An arginine stands out from a helix of the target, a DUF732 domain-containing protein, offering both a charged tip and a long aliphatic stem. Around it, the site takes in a methionine and several alanines on the same helix, threonines on a neighbouring helix, and the flanking loops.

Target sequence: MTRTRRTVAVAMVAAGLSVFGSAAYAHADTTPDEKFTAAVTALGIPLAPNTDVPAVGHRVCDMLTAALKANAVNPVPAVRGVVTTLENTGMKREQAGGLVKASVAVYCPQHGRFVGR

The starting design, a 93-residue minibinder: DEEMRRLFNQLTPEQQDQIRDMMKVAELAAIIMFEQMEAAMAAERRRFGAGSPEAEAAIRRTMRRYMRRYRRFMRKHRRKLIRRMREAAAANQ

Predicted structure:
Amino acid sequence: MTRTRRTVAVAMVAAGLSVFGSAAYAHADTTPDEKFTAAVTALGIPLAPNTDVPAVGHRVCDMLTAALKANAVNPVPAVRGVVTTLENTGMKREQAGGLVKASVAVYCPQHGRFVGR
Amino acid sequence: DEEMRRLFNQLTPEQQDQIRDMMKVAELAAIIMFEQMEAAMAAERRRFGAGSPEAEAAIRRTMRRYMRRYRRFMRKHRRKLIRRMREAAAANQ
Repeated sequence: MTRTRRTVAVAMVAAGLSVFGSAAYAHADTTPDEKFTAAVTALGIPLAPNTDVPAVGHRVCDMLTAALKANAVNPVPAVRGVVTTLENTGMKREQAGGLVKASVAVYCPQHGRFVGR
Repeated sequence: DEEMRRLFNQLTPEQQDQIRDMMKVAELAAIIMFEQMEAAMAAERRRFGAGSPEAEAAIRRTMRRYMRRYRRFMRKHRRKLIRRMREAAAANQ
């Protein structure tokens, strides 16, 4: 708890200063759900205090799975389309891209080869 | 929408499944948008005090803002869906 709060606080305060690798302090004892929640908080996506934040990550993974099925021949537009769809919900494109990357890293690494493009 | 039904009926079952997958993406995104609206309403309750006339007014303004955003989102989704169905139907010809 305390390490996660420090990591989030440092990331938020140091908005251009990730020099000390504050995430390194947290990841040894941090659950996947805690890691994801910290990433979403750092992105500044507004969610209600009692939101099931891990469920958001699983929904993004489900969006990616569905989008990739709809575009089986060409996966690049599928991932771009999910980012654009999330942006259209009212978050910034940078937030949408970060949310997709965090969701894949934590919950659906099998999609990882499509996200780095 | 009669155009969407007409186009959908011209598609192969595989193409129809792809359209259903696109609809699922939008459905899941709409759930996330609803969670953002809930966050915005919760913030207004904290700012003005739950149950106050000021909180009620702020919540109504927030709900109207999100309803406009949702309608815009659905229009963009519908355009994308129709374009995809037209492309698929043309490929079958």

All the structures and binding outcomes here are computed predictions, with no measured affinities behind them.

The binder lays its second helix across target Arg59, Met63 and Ala66, while its third helix reaches target Ala70, Thr85, Asn88 and Gly90. Every mutation is in the binder, and each mutant is compared with the parent sequence, meaning the best design up to that point.

The first mutant combines Gln18→Leu with Ala39→Phe and is predicted to be severely damaging. In the parent, Gln18 rests on target Ala70 and Ala39 on target Leu47 and Ala48. The mutant cannot be placed reliably on the target. A phenyl ring may be too large beside that loop, but either mutation could be responsible.

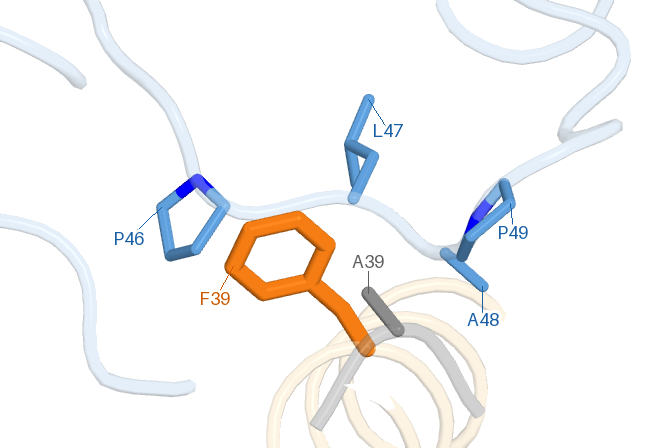
Ala39→Phe beside target Pro46 to Pro49, with the old side chain in gray, the new one in orange and target residues in blue. These views use one predicted model apiece and draw its polar contacts as dashes; some don't hold up in repeat predictions, and the text doesn't count them.

Asp21→Gln is predicted to be beneficial. The aspartate lies against target Ala66 and forms a salt bridge with target Lys69. Glutamine gives up the charge pair but still touches both residues and also reaches target Ala70. Its extra length probably covers this helix end well enough to outweigh the salt bridge. This mutant becomes the parent sequence.

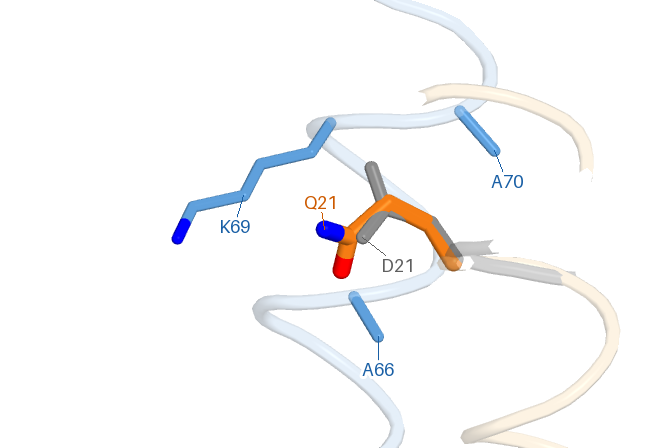
Asp21→Gln with target Ala66, Lys69 and Ala70.

Pairing Val25→Leu with Phe73→Thr is predicted to be strongly deleterious. Valine nestles among target Met63, Ala66 and Ala67, whereas leucine keeps only Met63. On the third helix, threonine retains target Asn88 but loses the ring's contact with target Thr85. Binder Lys24 and Ile32 also come away from target Ala66 and Val56, respectively, suggesting that the second helix sits less snugly.

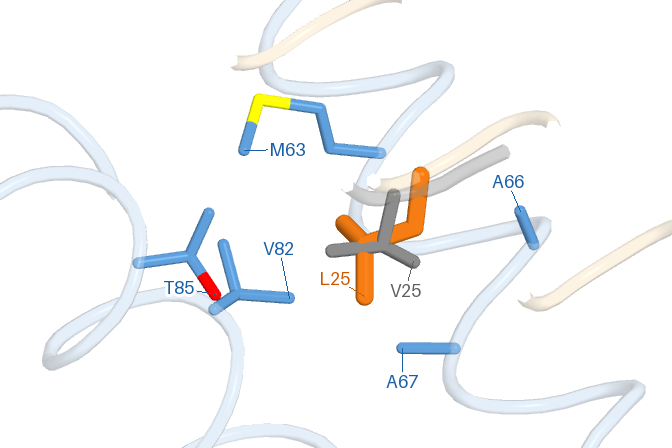
Val25→Leu among target Met63, Ala66, Ala67, Val82 and Thr85.

Ala29→Leu is predicted to be highly damaging. The alanine only grazes target Met63, Thr85 and Thr89, which can look like a cavity waiting to be filled. With leucine, however, no dependable bound arrangement emerges, so the gap is probably too shallow for it.

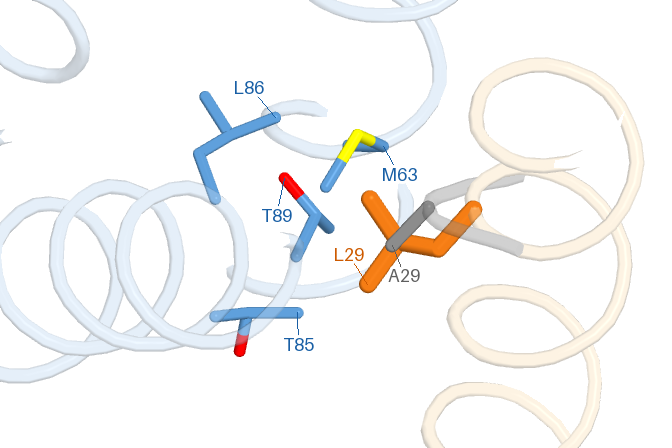
Ala29→Leu, overlaid on the parent's pose, near target Met63, Thr85, Leu86 and Thr89.

For Lys24→Phe with Ile31→Gln, the predicted effect is strongly deleterious. Lysine leans on target Ala66, which phenylalanine hardly reaches. Glutamine keeps the isoleucine's contact with target Arg59 and adds a hydrogen bond to it, while binder Gln36 loses its bond to target Thr89. The blame cannot be divided, but a new hydrogen bond clearly does not guarantee a better design.

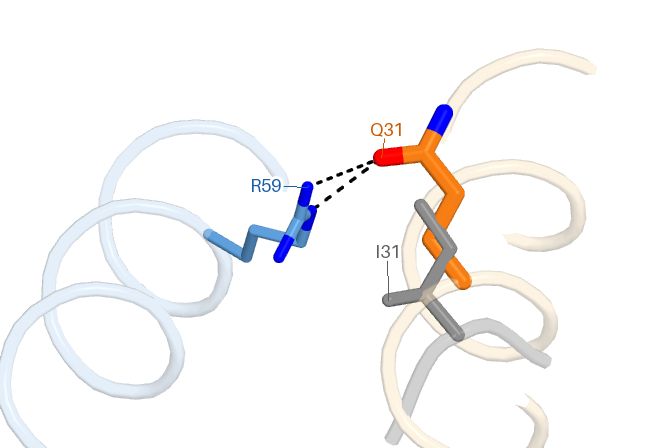
Ile31→Gln next to target Arg59.

Glu35→Gln is predicted to be neutral. Although Glu35 forms a salt bridge with target Arg59 in the starting model, in the current parent it merely skims target Pro46, Leu47, Ala48 and Thr51. Glutamine hydrogen-bonds to that arginine, perhaps gaining little over bonding to water. The parent keeps its glutamate.

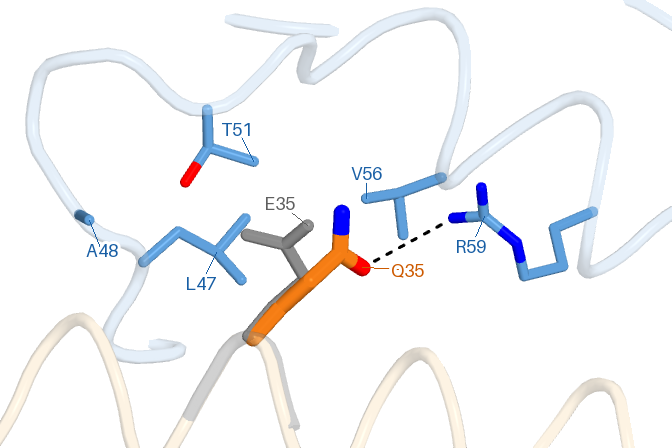
Glu35→Gln with target Leu47, Ala48, Thr51, Val56 and Arg59.

The charge reversal Glu38→Arg is predicted to be tolerated, without any gain. Arginine settles against target Ala48, which glutamate only brushes. A small contact at the rim seems to count for little, and the mutation is not kept.

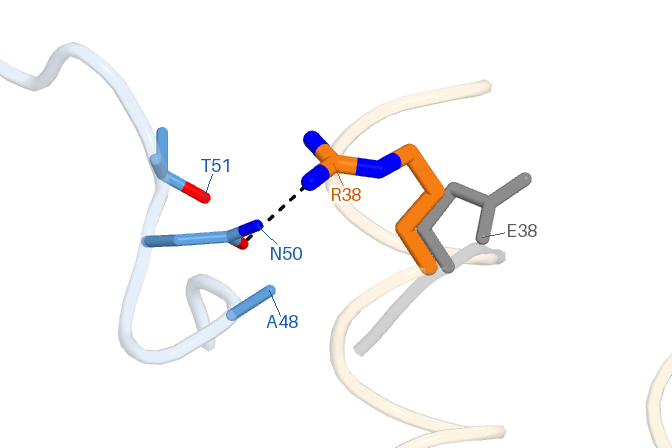
Glu38→Arg near target Ala48, Asn50 and Thr51.

Together, Ala39→Glu and Arg84→Glu are predicted to be damaging. Position 39 leaves target Leu47 and Ala48 for Asn50, and position 84 loses its hydrogen bond to the backbone of target Ala70. Binder Gln18 picks up a bond to that backbone, but other contacts shift, including the loss of binder Gln36's bond to target Thr89. Either glutamate could be at fault, since a carboxylate neither suits a nonpolar patch nor donates hydrogen bonds as arginine does.

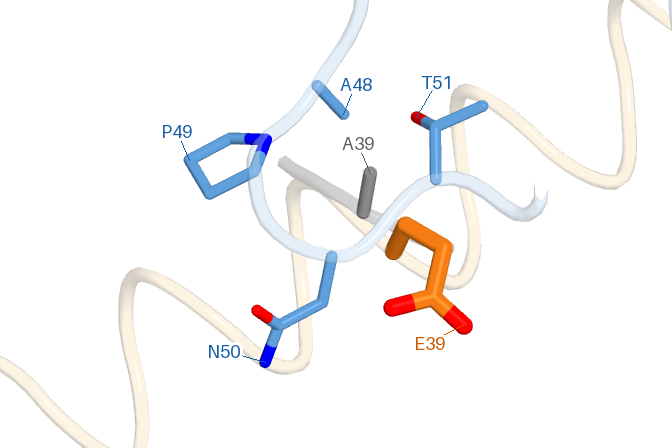
Ala39→Glu near target Ala48 to Thr51, with the old binder overlaid on the new pose.

A mutant carrying Phe73→His and Arg84→Asn is predicted to be deleterious. Phenylalanine covers target Thr85 and Asn88, whereas histidine makes only glancing contact with Thr85. The short asparagine loses the arginine's bond to target Ala70. Both mutations appear to loosen the third helix's hold, though their separate costs are unknown.

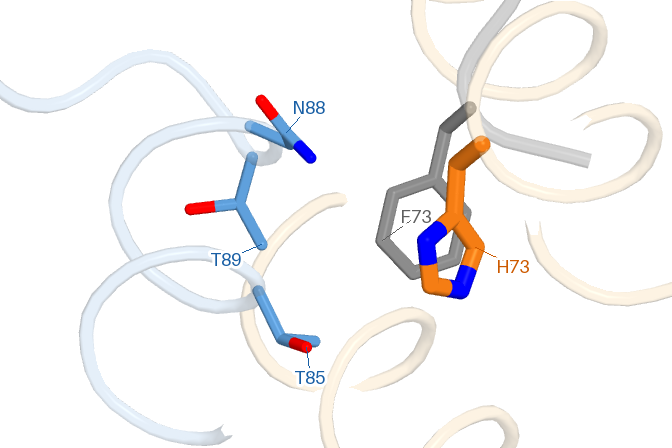
Phe73→His beside target Thr85, Asn88 and Thr89.

Val25→Leu on its own is predicted to be severely damaging. Leucine again keeps target Met63 while losing Ala66 and Ala67, and the same contacts of binder Lys24 and Ile32 disappear. This mutation is therefore enough to account for the earlier result with Phe73→Thr, whose own effect remains unknown. The target's alanine patch apparently suits compact valine much better than a side chain just one carbon larger.

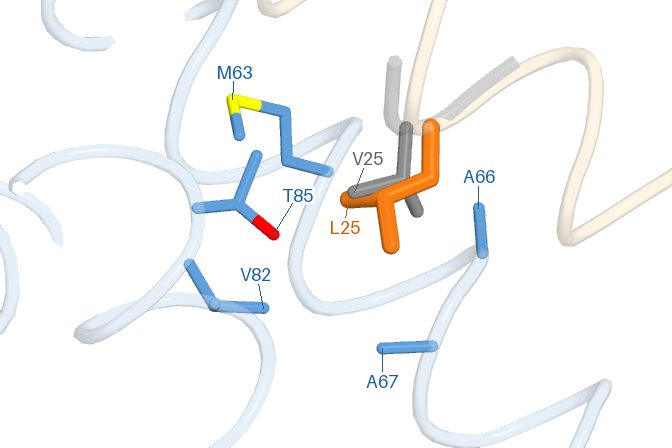
Val25→Leu facing target Met63, Ala66 and Ala67.

The combination of Leu28→Asn and Gln36→Leu is predicted to be advantageous. Asparagine drops the contact with target Asp62, stays against target Arg59 and Met63, and adds a hydrogen bond to the arginine. At position 36, leucine exchanges a hydrogen bond to target Thr89 for packing against target Pro46, Thr89 and Gly90. An amide beside the charge and a hydrocarbon between the loops are both plausible gains, but neither is tested alone. Both mutations pass into the new parent sequence.

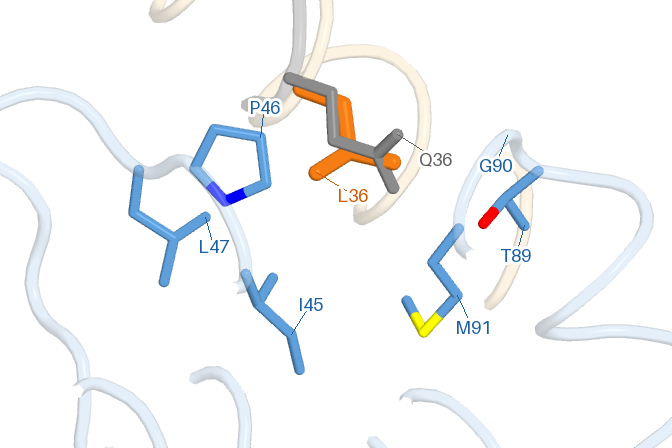
Gln36→Leu between target Ile45 to Leu47 and Thr89 to Met91.

Arg46→Lys plus Tyr66→Trp is predicted to be neutral. Lysine loses the arginine's faint contact with target Pro49, and tryptophan, like tyrosine, scarcely meets target Thr89. Binder Ala29 moves against target Met63, but both mutated positions remain peripheral, and the parent is unchanged.

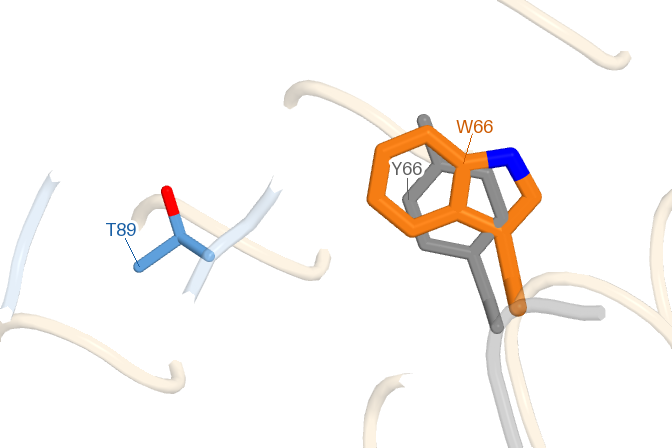
Tyr66→Trp near target Thr89.

Ala29→Ile is predicted to be deleterious. Isoleucine presses on target Met63, Thr85 and Leu86, making much more contact than alanine. Meanwhile, binder Ile32 shifts from target Val56 to Leu86, and binder Leu36 and Arg69 both lose target Gly90. Taken with the leucine mutant, this suggests that bulk at position 29 displaces the surrounding interface.

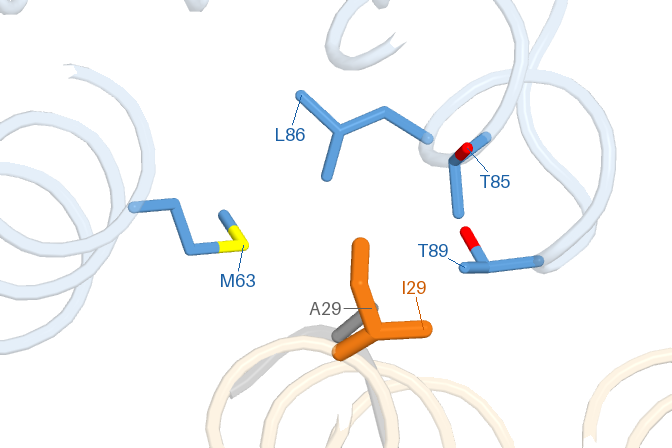
Ala29→Ile among target Met63, Thr85, Leu86 and Thr89.

Glu35→Gln, now made in the parent containing Asn28 and Leu36, is predicted to be neutral. Both side chains only skirt target Leu47 and Thr51, and this time glutamine forms no bond to target Arg59. It edges toward target Val56 as binder Ile32 loses that contact. The negative charge seems dispensable, though Glu35 stays.

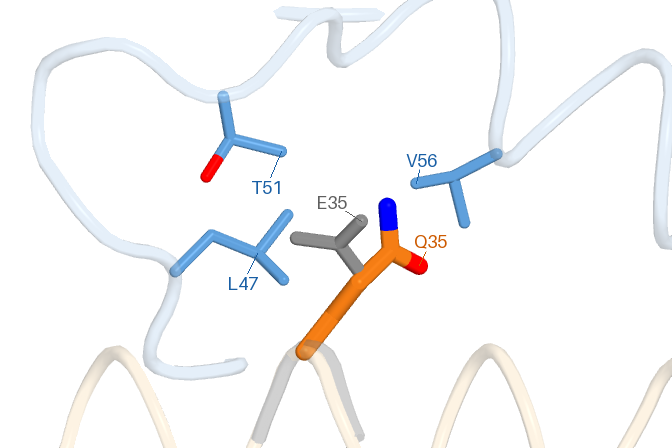
Glu35→Gln beside target Leu47, Thr51 and Val56.

Val25→Trp is predicted to be strongly deleterious. The indole keeps target Met63 and reaches Thr85, but abandons Ala66 and Ala67. Binder Ala29 and Ile32 gain contacts, while binder Gln21, Arg69 and Phe73 lose target Ala70, Gly90 and Asn88, respectively. As with leucine, a larger side chain seems unable to sit where valine does.

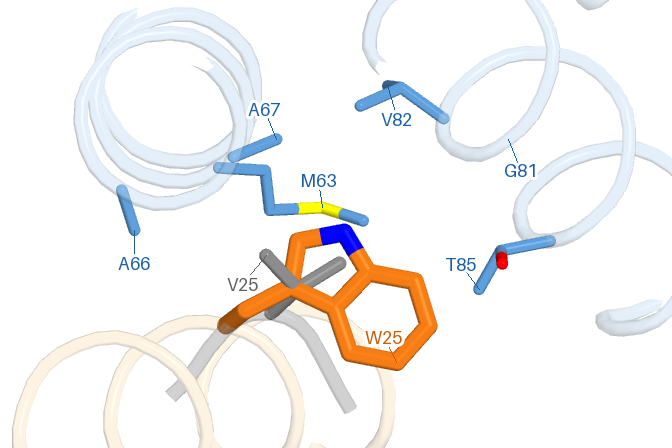
Val25→Trp among target Met63, Ala66, Ala67, Gly81, Val82 and Thr85.

Making Asn28→Lys alongside Leu36→Phe is predicted to be highly damaging. Lysine still lies against target Arg59 and Met63, but loses the hydrogen bond and brings a positive charge next to the arginine. Phenylalanine leaves target Pro46, Thr89 and Gly90 for Ile45, Leu47 and Met91. Charge repulsion, a poorly fitting ring or both could explain the result.

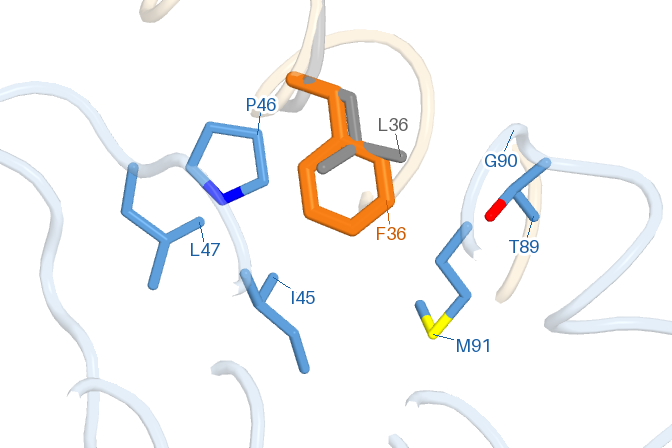
Leu36→Phe between target Ile45 to Leu47 and Thr89 to Met91.

On the third helix, Lys80→His is predicted to be tolerated but no better. Lysine has only a marginal contact with target Thr85 and histidine has no lasting contact, so there is probably little to lose. Lys80 is retained.

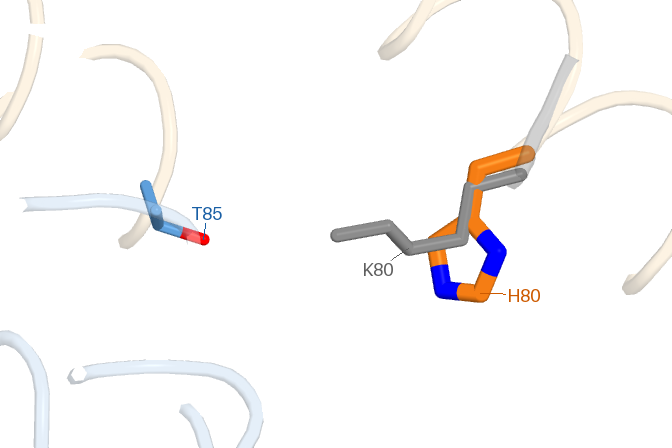
Lys80→His near target Thr85.

Taken alone, Arg46→Lys has a neutral predicted effect. The slight touch on target Pro49 disappears again, consistent with a position outside the working interface. The parent sequence stands.

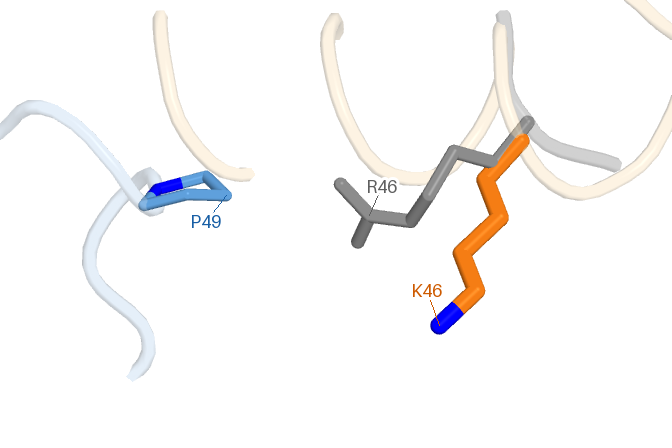
Arg46→Lys near target Pro49.

Ile31→Pro is predicted to be tolerated, with no net change. Proline rests on target Arg59 as isoleucine does, while binder Ala29 meets target Met63 and binder Glu35 gains a hydrogen bond to target Thr51. Proline usually strains a helix, and the contacts do not settle why no cost appears here. The parent keeps Ile31.

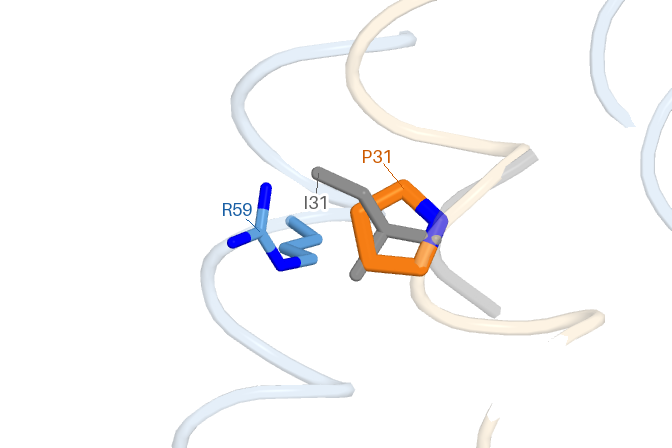
Ile31→Pro next to target Arg59.

The best design overall carries Asp21→Gln, Leu28→Asn and Gln36→Leu. It is predicted to be far better than the starting design, and its interface is modelled with confidence.

Final sequence: DEEMRRLFNQLTPEQQDQIRQMMKVAENAAIIMFELMEAAMAAERRRFGAGSPEAEAAIRRTMRRYMRRYRRFMRKHRRKLIRRMREAAAANQ

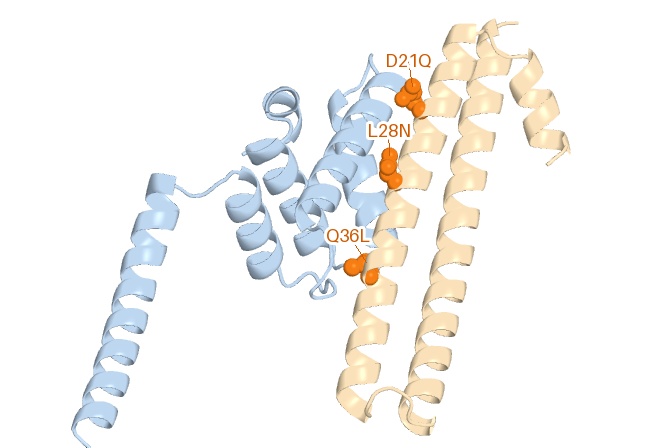
The final complex, with the target in pale blue, the binder in pale orange and the side chains that differ from the start as orange spheres.

For this target, the predictions favor a closely seated binder helix with compact side chains at its centre: valine at position 25 against target Met63, Ala66 and Ala67, and alanine at 29. They favor glutamine at 21, spanning target Ala66, Lys69 and Ala70, and, as a pair, a hydrogen-bond acceptor at 28 beside target Arg59 with leucine at 36 between the loops. Binder Ile31 and Ile32 add nonpolar contact around that arginine. Binder Ala39 on the target's Pro46 to Ala48 loop, Phe73 over target Thr85 and Asn88, and Arg84 bonding to the backbone of target Ala70 also look worth keeping, though that evidence comes only from double mutants.

The clearest thing to avoid is extra bulk at 25 or 29, even where it adds contacts. Lysine at 28, phenylalanine at 24, 36 or 39, and glutamate at 39 or 84 are suspect too, although none is tested alone. At binder rim positions 35, 38, 46, 66 and 80, the mutations tried make little predicted difference.